A Nanobody Against a Nocardia Polyketide Cyclase/Dehydrase: Side-Chain Chemistry at One Binding Surface

The target is a polyketide cyclase/dehydrase from Nocardia, and the binder is a nanobody, a single antibody domain that reaches its partner mainly through three loops, CDR1, CDR2 and CDR3. The site poses a mixed chemical problem. Strands present a broad nonpolar face, while basic, acidic and amide side chains lie among and around it. A binder must cover the first without stranding the second, and must do so with loops that also have to hold their own shape. All structures and outcomes described here are computed by a prediction model; none has been tested at the bench.

Target sequence: MPNNLEASIDIAAAPEKVWSIVSDLSRVSELSPTTLKMIALGGVRDGAFTVNVNKVGWKIYPTTSRIVSFEPNKSFAFRMNENRTVWRYDLQPTATGTRVVETRTVDAKGLPGWLRGTIKVAMGGEQKFEADLVAGMRETLSKVKAAAER

Starting nanobody sequence: QVQLVESGGGLVQTGDSLRLSCAASGRIDSLLFMGWFRQAPGKERELVAAINWFNESTYYADFAKGRFTISRDNAKNMLYLRMSSLKPEDTAVYYCAAVELFFDSKKVDLYEYWGQGTQVTVSS

Predicted complex (target, then binder):
Amino acid sequence: MPNNLEASIDIAAAPEKVWSIVSDLSRVSELSPTTLKMIALGGVRDGAFTVNVNKVGWKIYPTTSRIVSFEPNKSFAFRMNENRTVWRYDLQPTATGTRVVETRTVDAKGLPGWLRGTIKVAMGGEQKFEADLVAGMRETLSKVKAAAER
Amino acid sequence: QVQLVESGGGLVQTGDSLRLSCAASGRIDSLLFMGWFRQAPGKERELVAAINWFNESTYYADFAKGRFTISRDNAKNMLYLRMSSLKPEDTAVYYCAAVELFFDSKKVDLYEYWGQGTQVTVSS
């Protein structure tokens, strides 16, 4: 299985302000290093189906997700359908504002046993790619901080 | 602009099959996805099934797997949902939806389009 990835940042703004930024899909291109656009069909809510357009290098490609957590001022998470990764933002009130924890996990639930085994074997050499992902997660959090503290 | 028109709904009995159709017209050359959603009284609109317009990969809600089949006819710009083994809990208004990719040298946008809905009622 791919490693669980995590990044966090402390933001000098109330959770409500931070929430208005991380949950606003129209800002995704400002915040994400790879996603150009993301829309939730029928509106942003728990269980919503999203369509996304991404760019990595010269390649542009679509993905889809399902919102799996939408708790205002607390958590926002979506599961990518194509690779079953779950991306989550958790907002934690602090004495001076908000701590945001961004995580990427792999949801193997519902995969056939032989496929789960194949994924486990394939994970072994991707440390550089995961380091690049964590750097991108930190960049996203820095942009959220900058937007929230204006 | 994309226009979507659903048809094929109606009143059926538990265990019956039904095929919904969605005709797409207008600026359809850059559709990225199409799908079926449903809304039961007092509930939020939920995904039933979707299809990637480029590679034809499909996605199904858990309740639909094994009972419903999404398909398309590119020549007629039609999207279909074949529903079998229908249950009373499948009673809802079924909506066709599409996502258009707008892409030019300066920006990328996504636009969603919805049909008017077609009622499916499954009696016990």

Residues are numbered sequentially along each chain, not by an antibody numbering scheme. On the target, Leu36, Ile39, Leu41, Phe49, Val51, Val53, Ile60 and Pro62 supply most of the nonpolar surface, with Lys37, Arg45, Arg66, Asn81 and Glu82 as polar neighbours. In the starting model, binder CDR3 residues Val99, Val108 and Leu110 covered much of the nonpolar strand surface. Binder Asp109 formed a salt bridge with target Lys37, and binder Glu44, in the framework, formed one with target Arg45. The starting nanobody served as the first template.

Carrying Ser57→Leu/Tyr59→Leu, both in CDR2, the binder was predicted to bind better than the template. Tyr59 had rested on target Asn81 and hydrogen-bonded to Glu82. Leu59 gave up that hydrogen bond but touched Phe49 as well as Asn81, while binder Ala50 lost its own contact with Phe49. Position 57 had no steady target contact before or after. The added nonpolar contact at Phe49 may have helped, though the two replacements were not separated. Both were carried into the new template.

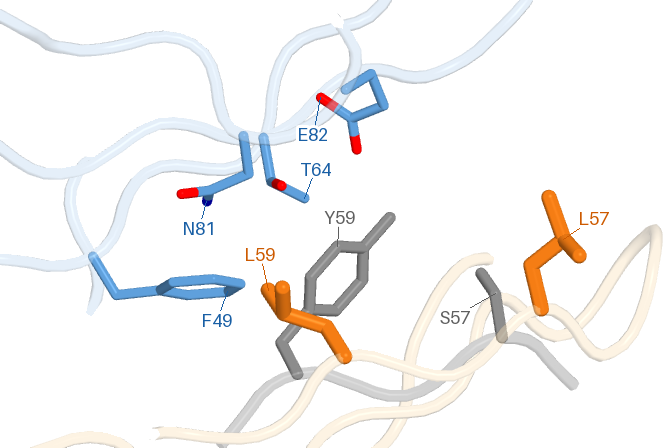
Tyr59→Leu and Ser57→Leu in close-up, old side chains gray, new ones orange, and target residues Phe49, Thr64, Asn81 and Glu82 blue. The close-ups each come from a single predicted structure, whose polar contacts are dashed; the text counts only contacts that most of the models share.

The Leu32→Thr/Phe33→Val/Phe103→Leu variant was set against this template, and its predicted binding was found to be superior. In CDR1, Thr32 kept the contact with target Pro62, and Val33 touched Phe49, Val51 and Thr64 where Phe33 had met only Thr64. In CDR3, Leu103 stayed against Ile60, as Phe103 had. Nearby, binder Leu47 gained Arg66, Ala50 regained Phe49, and the Asn52 side chain hydrogen-bonded to the backbone of Pro62. The smaller Val33 may have allowed a closer fit, but credit cannot be divided among the three. All three joined the template.

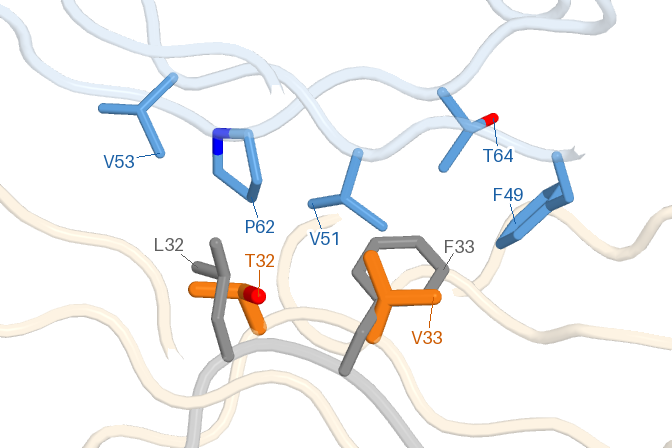
Phe33→Val and Leu32→Thr beside target residues Phe49, Val51, Val53, Pro62 and Thr64.

Consider next Val33→Ala/Val99→Lys, one replacement in CDR1 and one in CDR3. Together they were predicted to hurt binding severely. In the template, Val33 lay against target Phe49, Val51 and Thr64, and Val99 against Ile39, Leu41 and Val51. The model could not place the variant with confidence, so no new contacts can be read. A likely difficulty is the positive charge of Lys99 among nonpolar neighbours, although the loss of bulk at position 33 was not tested alone. The template was retained.

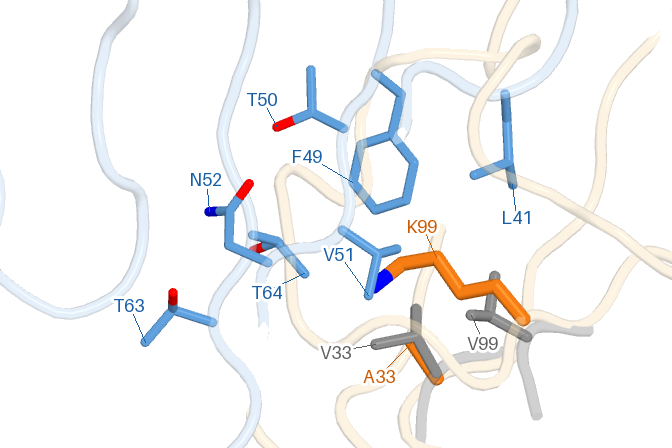
Val33→Ala and Val99→Lys, laid onto the earlier pose, near target residues Leu41, Phe49, Thr50, Val51, Asn52, Thr63 and Thr64.

The Leu57→Val/Glu112→Asp variant's affinity was predicted to sink far below the template's. By this stage Leu57, in CDR2, touched target Asn81 and Glu82. Glu112, in CDR3, lay against Leu41 and used its side chain to hydrogen-bond to the backbone of Gly42. No reliable arrangement was found for the variant. Aspartate keeps the negative charge but is shorter than glutamate, so it may not have reached the same partner; the accompanying loss of bulk at position 57 leaves that uncertain. Neither replacement was kept.

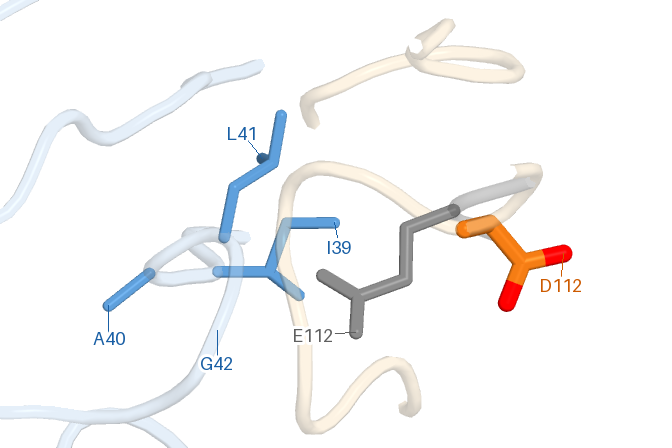
Glu112→Asp, laid onto the earlier pose, with target residues Ile39, Ala40, Leu41 and Gly42.

Carrying Val33→Thr/Leu110→Asp, the binder was predicted to bind far worse than the template. Leu110, in CDR3, touched target Lys37, Ile39, Val51, Asn52 and Val53, the widest set of contacts made by any one binder side chain here. Val33 covered Phe49, Val51 and Thr64. The model gave no trustworthy pose for the pair. A negative charge at position 110 would probably be poorly accommodated by so many nonpolar neighbours, even with Lys37 close by, but the share owed to Thr33 is unknown. The template did not change.

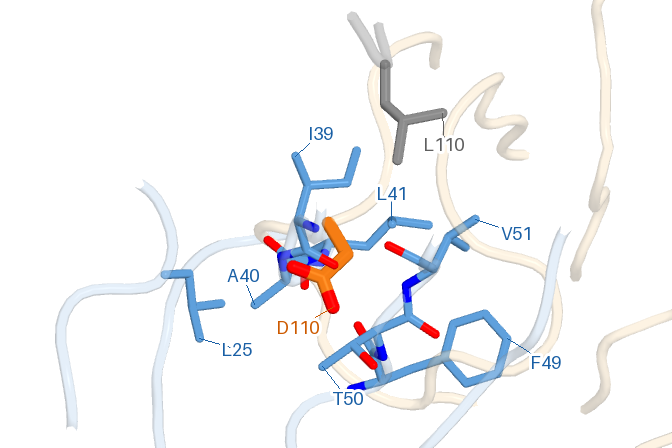
Leu110→Asp, laid onto the earlier pose, near target residues Leu25, Ile39, Ala40, Leu41, Phe49, Thr50 and Val51.

The Ala50→Val/Leu59→Val/Leu110→Arg variant was compared with the same template, and its predicted binding was found to be far inferior. Ala50 and Leu59, both in CDR2, each met target Phe49, with Leu59 also touching Arg66 and Asn81. Leu110 retained its five-residue footprint in the template. The variant's placement was too uncertain to interpret. Arginine at position 110 would bring a positive charge toward Lys37 and the nonpolar strands, a plausible source of trouble, but the two valines may have contributed. All three were set aside.

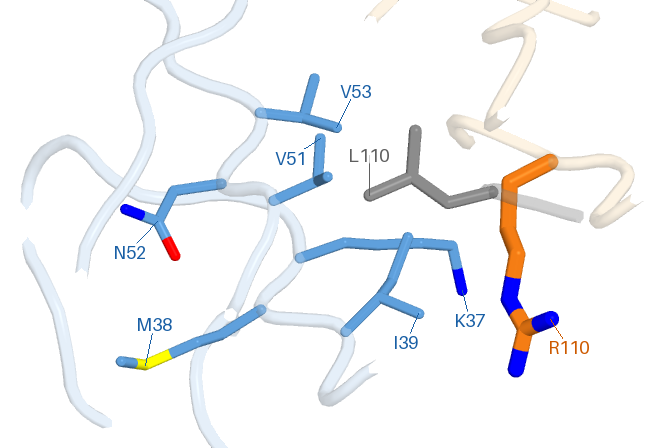
Leu110→Arg with target residues Lys37, Met38, Ile39, Val51, Asn52 and Val53.

Asn52→Tyr/Val99→Tyr placed an aromatic ring in CDR2 and another in CDR3. The pair was predicted to weaken binding greatly. Asn52 had made two side-chain hydrogen bonds, to the backbone of target Pro62 and to Glu82, while Val99 lay against Ile39, Leu41 and Val51. The model did not settle on a dependable pose. Tyrosine is much larger than either residue it replaced, and crowding is a reasonable suspicion, though it cannot be assigned to one position. The design went no further.

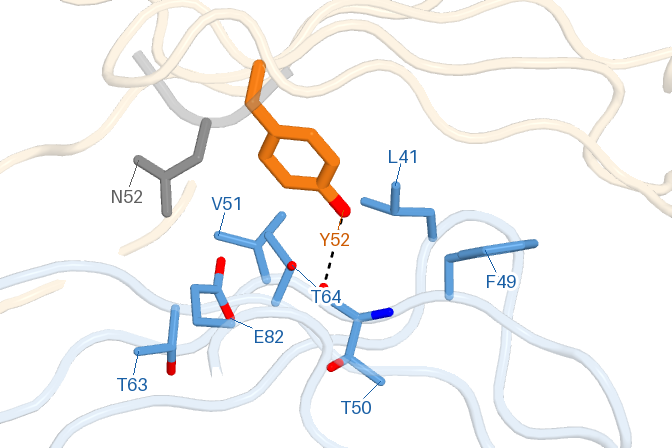
Asn52→Tyr near target residues Leu41, Phe49, Thr50, Val51, Thr63, Thr64 and Glu82.

The affinity of the Leu101→Phe/Leu110→Asn variant was expected to fall far below that of the template. Both positions are in CDR3. Leu101 touched target Val53, and Leu110 spanned Lys37, Ile39, Val51, Asn52 and Val53. Once more the variant could not be positioned with assurance. Asparagine is polar and offers little to the nonpolar residues around position 110, which may account for part of the loss; the larger Phe101 was not examined separately. The template remained in place.

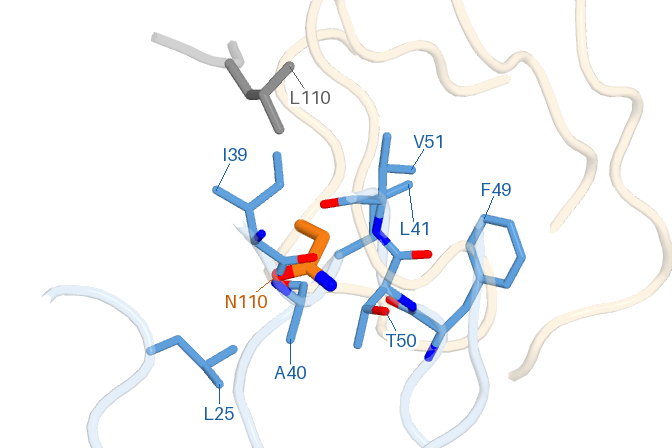
Leu110→Asn, laid onto the earlier pose, near target residues Leu25, Ile39, Ala40, Leu41, Phe49, Thr50 and Val51.

Carrying Val33→Tyr/Val99→Asp, the binder was predicted to bind much more weakly than the template. Val33 had sat against target Phe49, Val51 and Thr64, and Val99 against Ile39, Leu41 and Val51. The modelled complex was not secure enough to show what replaced those contacts. The negative charge of Asp99 probably suits its nonpolar surroundings badly, but Tyr33 also added considerable bulk, and the two effects remain entangled. Valine was kept at both positions.

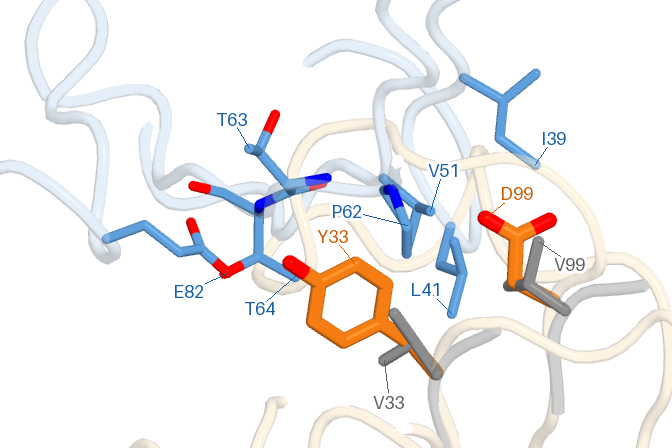
Val33→Tyr and Val99→Asp, laid onto the earlier pose, near target residues Ile39, Leu41, Val51, Pro62, Thr63, Thr64 and Glu82.

The Leu57→Ser/Val99→Ala/Val108→Ala variant was judged against the template, and its predicted binding was found to be far inferior. Leu57 touched target Asn81 and Glu82; in CDR3, Val99 covered Ile39, Leu41 and Val51, and Val108 met Leu36. The model offered no firm placement for the variant. All three replacements reduced nonpolar side-chain surface, so a cumulative loss of packing is a fair inference, without showing which position mattered most. The larger side chains stayed in the template.

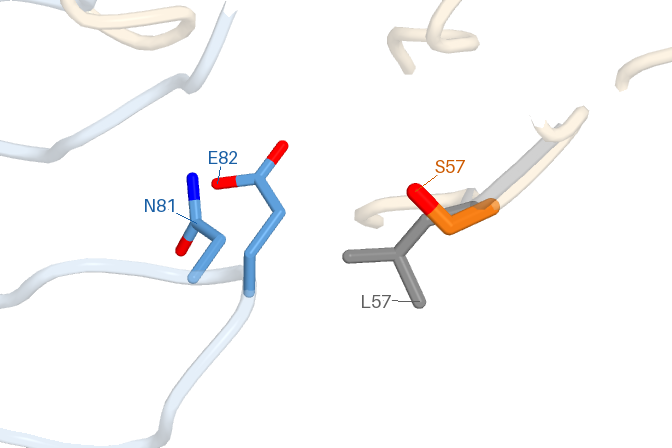
Leu57→Ser, laid onto the earlier pose, with target residues Asn81 and Glu82.

Asn55→Met/Leu59→His altered two positions in CDR2. The pair was predicted to leave binding about the same. Asn55 had made only a marginal contact with target Glu82, whereas Met55 touched Tyr61, Glu82 and Trp114. Leu59 had covered Phe49, Arg66 and Asn81; His59 kept Asn81 and added a hydrogen bond to Glu82. The new contacts may have offset the lost ones, giving an exchange rather than a gain. With no predicted advantage, the pair was not carried forward.

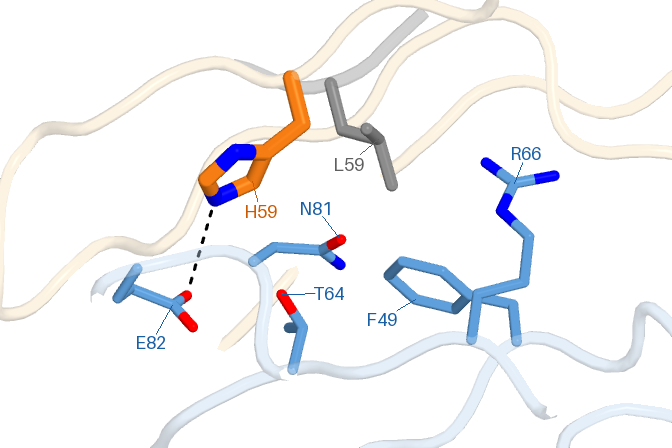
Leu59→His near target residues Phe49, Thr64, Arg66, Asn81 and Glu82.

The Leu59→Phe/Leu103→Ile/Leu110→Phe variant's affinity was predicted to drop far below the template's. Phe59 kept target Asn81 and gained Glu82 but lost Phe49 and Arg66. Ile103 still touched Ile60, and Phe110 still met all five target residues that Leu110 had. Elsewhere, binder Leu47 lost Arg66, and Glu112 lost its hydrogen bond to the Gly42 backbone. These changes seem modest beside the size of the predicted loss, and the contacts do not fully explain it. All three leucines remained.

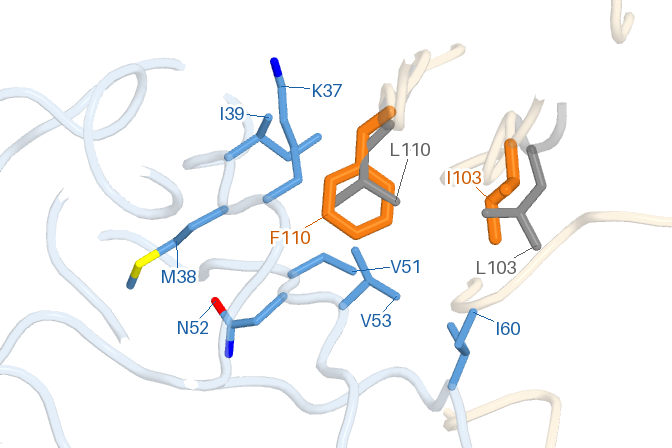
Leu110→Phe and Leu103→Ile near target residues Lys37, Met38, Ile39, Val51, Asn52, Val53 and Ile60.

Carrying Asn52→Gly/Leu110→Asp, the binder was predicted to bind far less well than the template. Asn52 had supplied hydrogen bonds to the Pro62 backbone and to Glu82 of the target, and Leu110 its broad contact with the strands. No credible pose emerged. Glycine has no side chain with which to make either hydrogen bond, a probable cost in addition to the charge introduced by Asp110. Since both positions changed, their separate costs are unknown. Asn52 and Leu110 were retained.

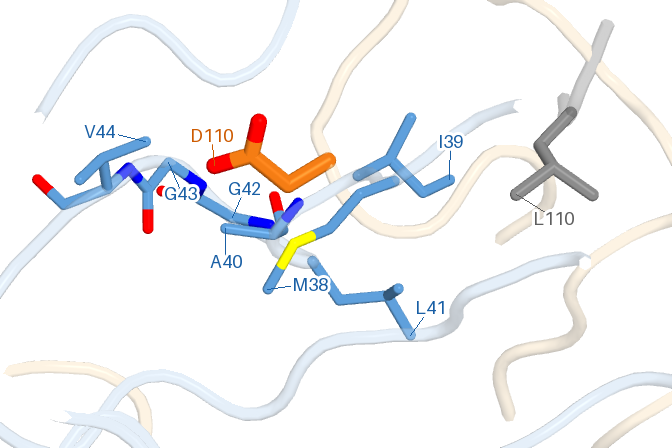
Leu110→Asp, laid onto the earlier pose, near target residues Met38, Ile39, Ala40, Leu41, Gly42, Gly43 and Val44.

The Thr32→Phe/Val99→Phe variant was measured against the template in the model, and its predicted binding was found to be far inferior. Phe32 extended the Pro62 contact to target Val51 and Val53, while Phe99 kept Leu41 and Val51 but lost Ile39. The binder's Thr58 backbone gained a hydrogen bond to Asn81. Against this, Leu47 lost Arg66, Leu110 lost Asn52, and Glu112 lost Leu41. The bulky rings may have disturbed neighbouring contacts, though neither was tested alone. The template stood.

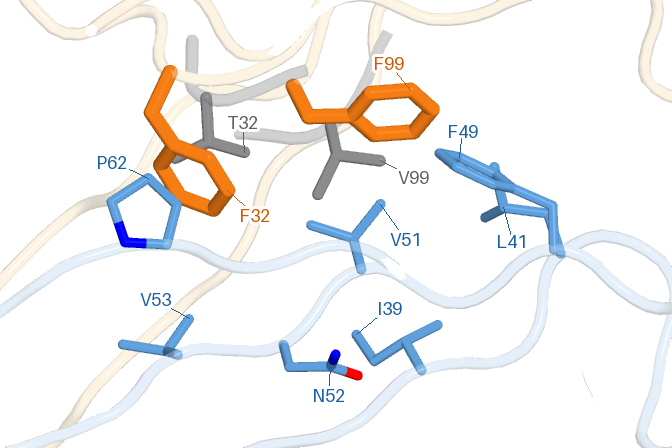
Thr32→Phe and Val99→Phe near target residues Ile39, Leu41, Phe49, Val51, Asn52, Val53 and Pro62.

Ser30→Arg/Trp53→Phe changed one residue in CDR1 and one in CDR2. This pair was predicted to improve binding. Neither original side chain had a steady target contact, and neither new one gained any. The only listed loss was between binder Val99 and target Ile39. The contacts therefore do not explain the improvement, and nothing shows which replacement was responsible. Both entered the template.

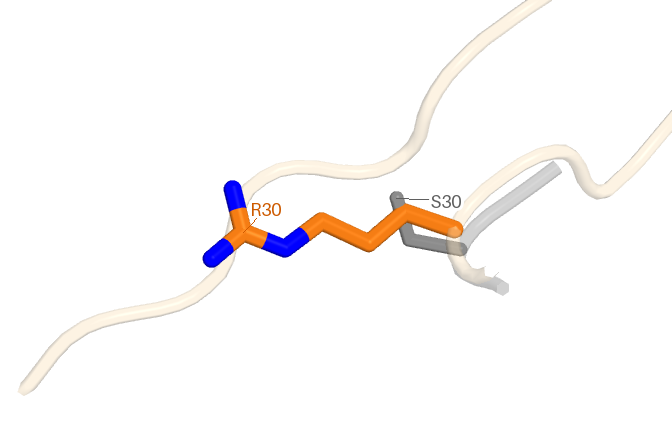
Ser30→Arg in close-up, with no target residue near enough to be drawn.

The affinity of the Asn52→Arg/Leu101→Ile/Leu110→Phe variant was predicted to lie far below that of the updated template. Asn52 still made its hydrogen bonds to the Pro62 backbone and Glu82, Leu101 still touched Val53, and Leu110 still spanned its five target residues. The model could not fix the variant in a reliable position. Changes of size and shape at three contacting positions may have upset the fit, but the cause cannot be narrowed further. None of the three was adopted.

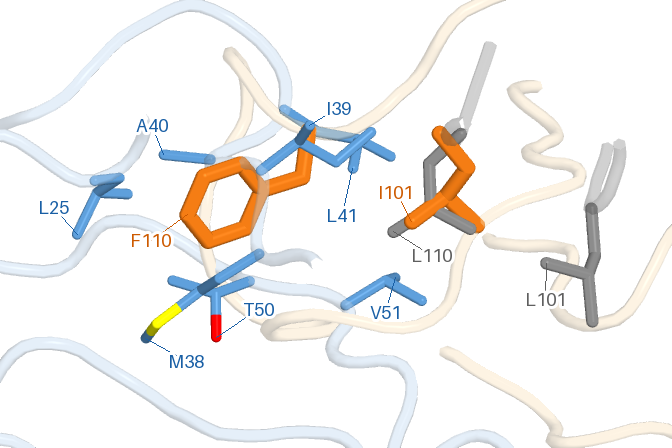
Leu110→Phe and Leu101→Ile, laid onto the earlier pose, near target residues Leu25, Met38, Ile39, Ala40, Leu41, Thr50 and Val51.

Carrying Asn55→Arg/Leu59→Glu, the binder was predicted to bind about as well as the template. Asn55 had hydrogen-bonded to target Glu82, while Arg55 made only a fleeting contact there. Glu59 exchanged the Phe49 contact of Leu59 for salt bridges with Arg66, Arg79 and Arg84, and still touched Asn81. The favourable charge pairing probably balanced what was lost. The template was left unchanged.

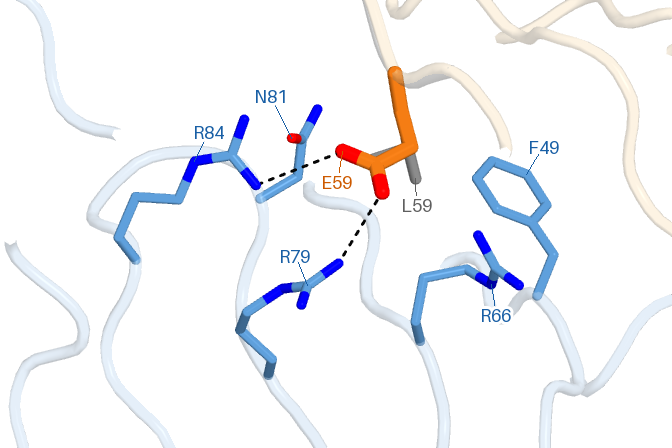
Leu59→Glu near target residues Phe49, Arg66, Arg79, Asn81 and Arg84.

The best design overall was therefore the template formed by Ser30→Arg/Trp53→Phe on top of the earlier accepted replacements. It differs from the starting nanobody at seven positions (30, 32, 33, 53, 57, 59 and 103) and was predicted to bind far better.

Final nanobody sequence: QVQLVESGGGLVQTGDSLRLSCAASGRIDRLTVMGWFRQAPGKERELVAAINFFNELTLYADFAKGRFTISRDNAKNMLYLRMSSLKPEDTAVYYCAAVELFLDSKKVDLYEYWGQGTQVTVSS

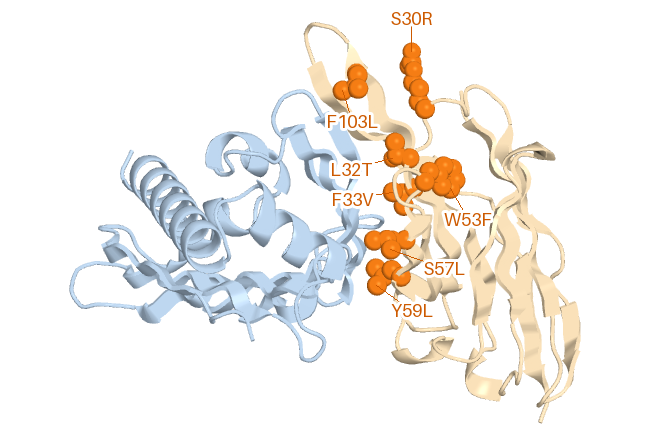
The whole final complex, target pale blue and binder pale orange, with side chains that differ from the start shown as orange spheres.

For this target, the predictions favor a compact nonpolar core in the binder. Leu110 is its broadest contact, and every design that replaced it, whether with Asp, Arg, Asn or Phe, was predicted to be far worse. Val99 follows the same pattern with Lys, Tyr, Asp, Ala and Phe. Other residues always changed alongside them, so the evidence is consistent rather than isolated. Val33 also appears well suited to its place, with Ala, Thr and Tyr all occurring in much weaker designs. Leu101, Leu103 and Val108 complete the nonpolar surface, though their individual contributions are less certain.

Polar positions call for matched partners. The predictions favor Asn52, which can hydrogen-bond to the Pro62 backbone and Glu82, and Glu112, which reaches the Gly42 backbone. Asp109 and Glu44 pair with target Lys37 and Arg45, but neither was varied. Position 59 is more adaptable: Leu can cover Phe49, while His or Glu, each tested with a change at position 55, held predicted binding level through polar contacts. Leu57 belongs to the best design, although its separate value is unproven.

What to avoid, on these predictions, is charge or added bulk at positions 99 and 110, and loss of the side chain at position 52. A retained contact is no guarantee either, since Phe110 kept all of its neighbours in one much weaker design. The gain that came with Arg30 and Phe53, neither of which touches the target, is a reminder that contacts alone do not account for every prediction.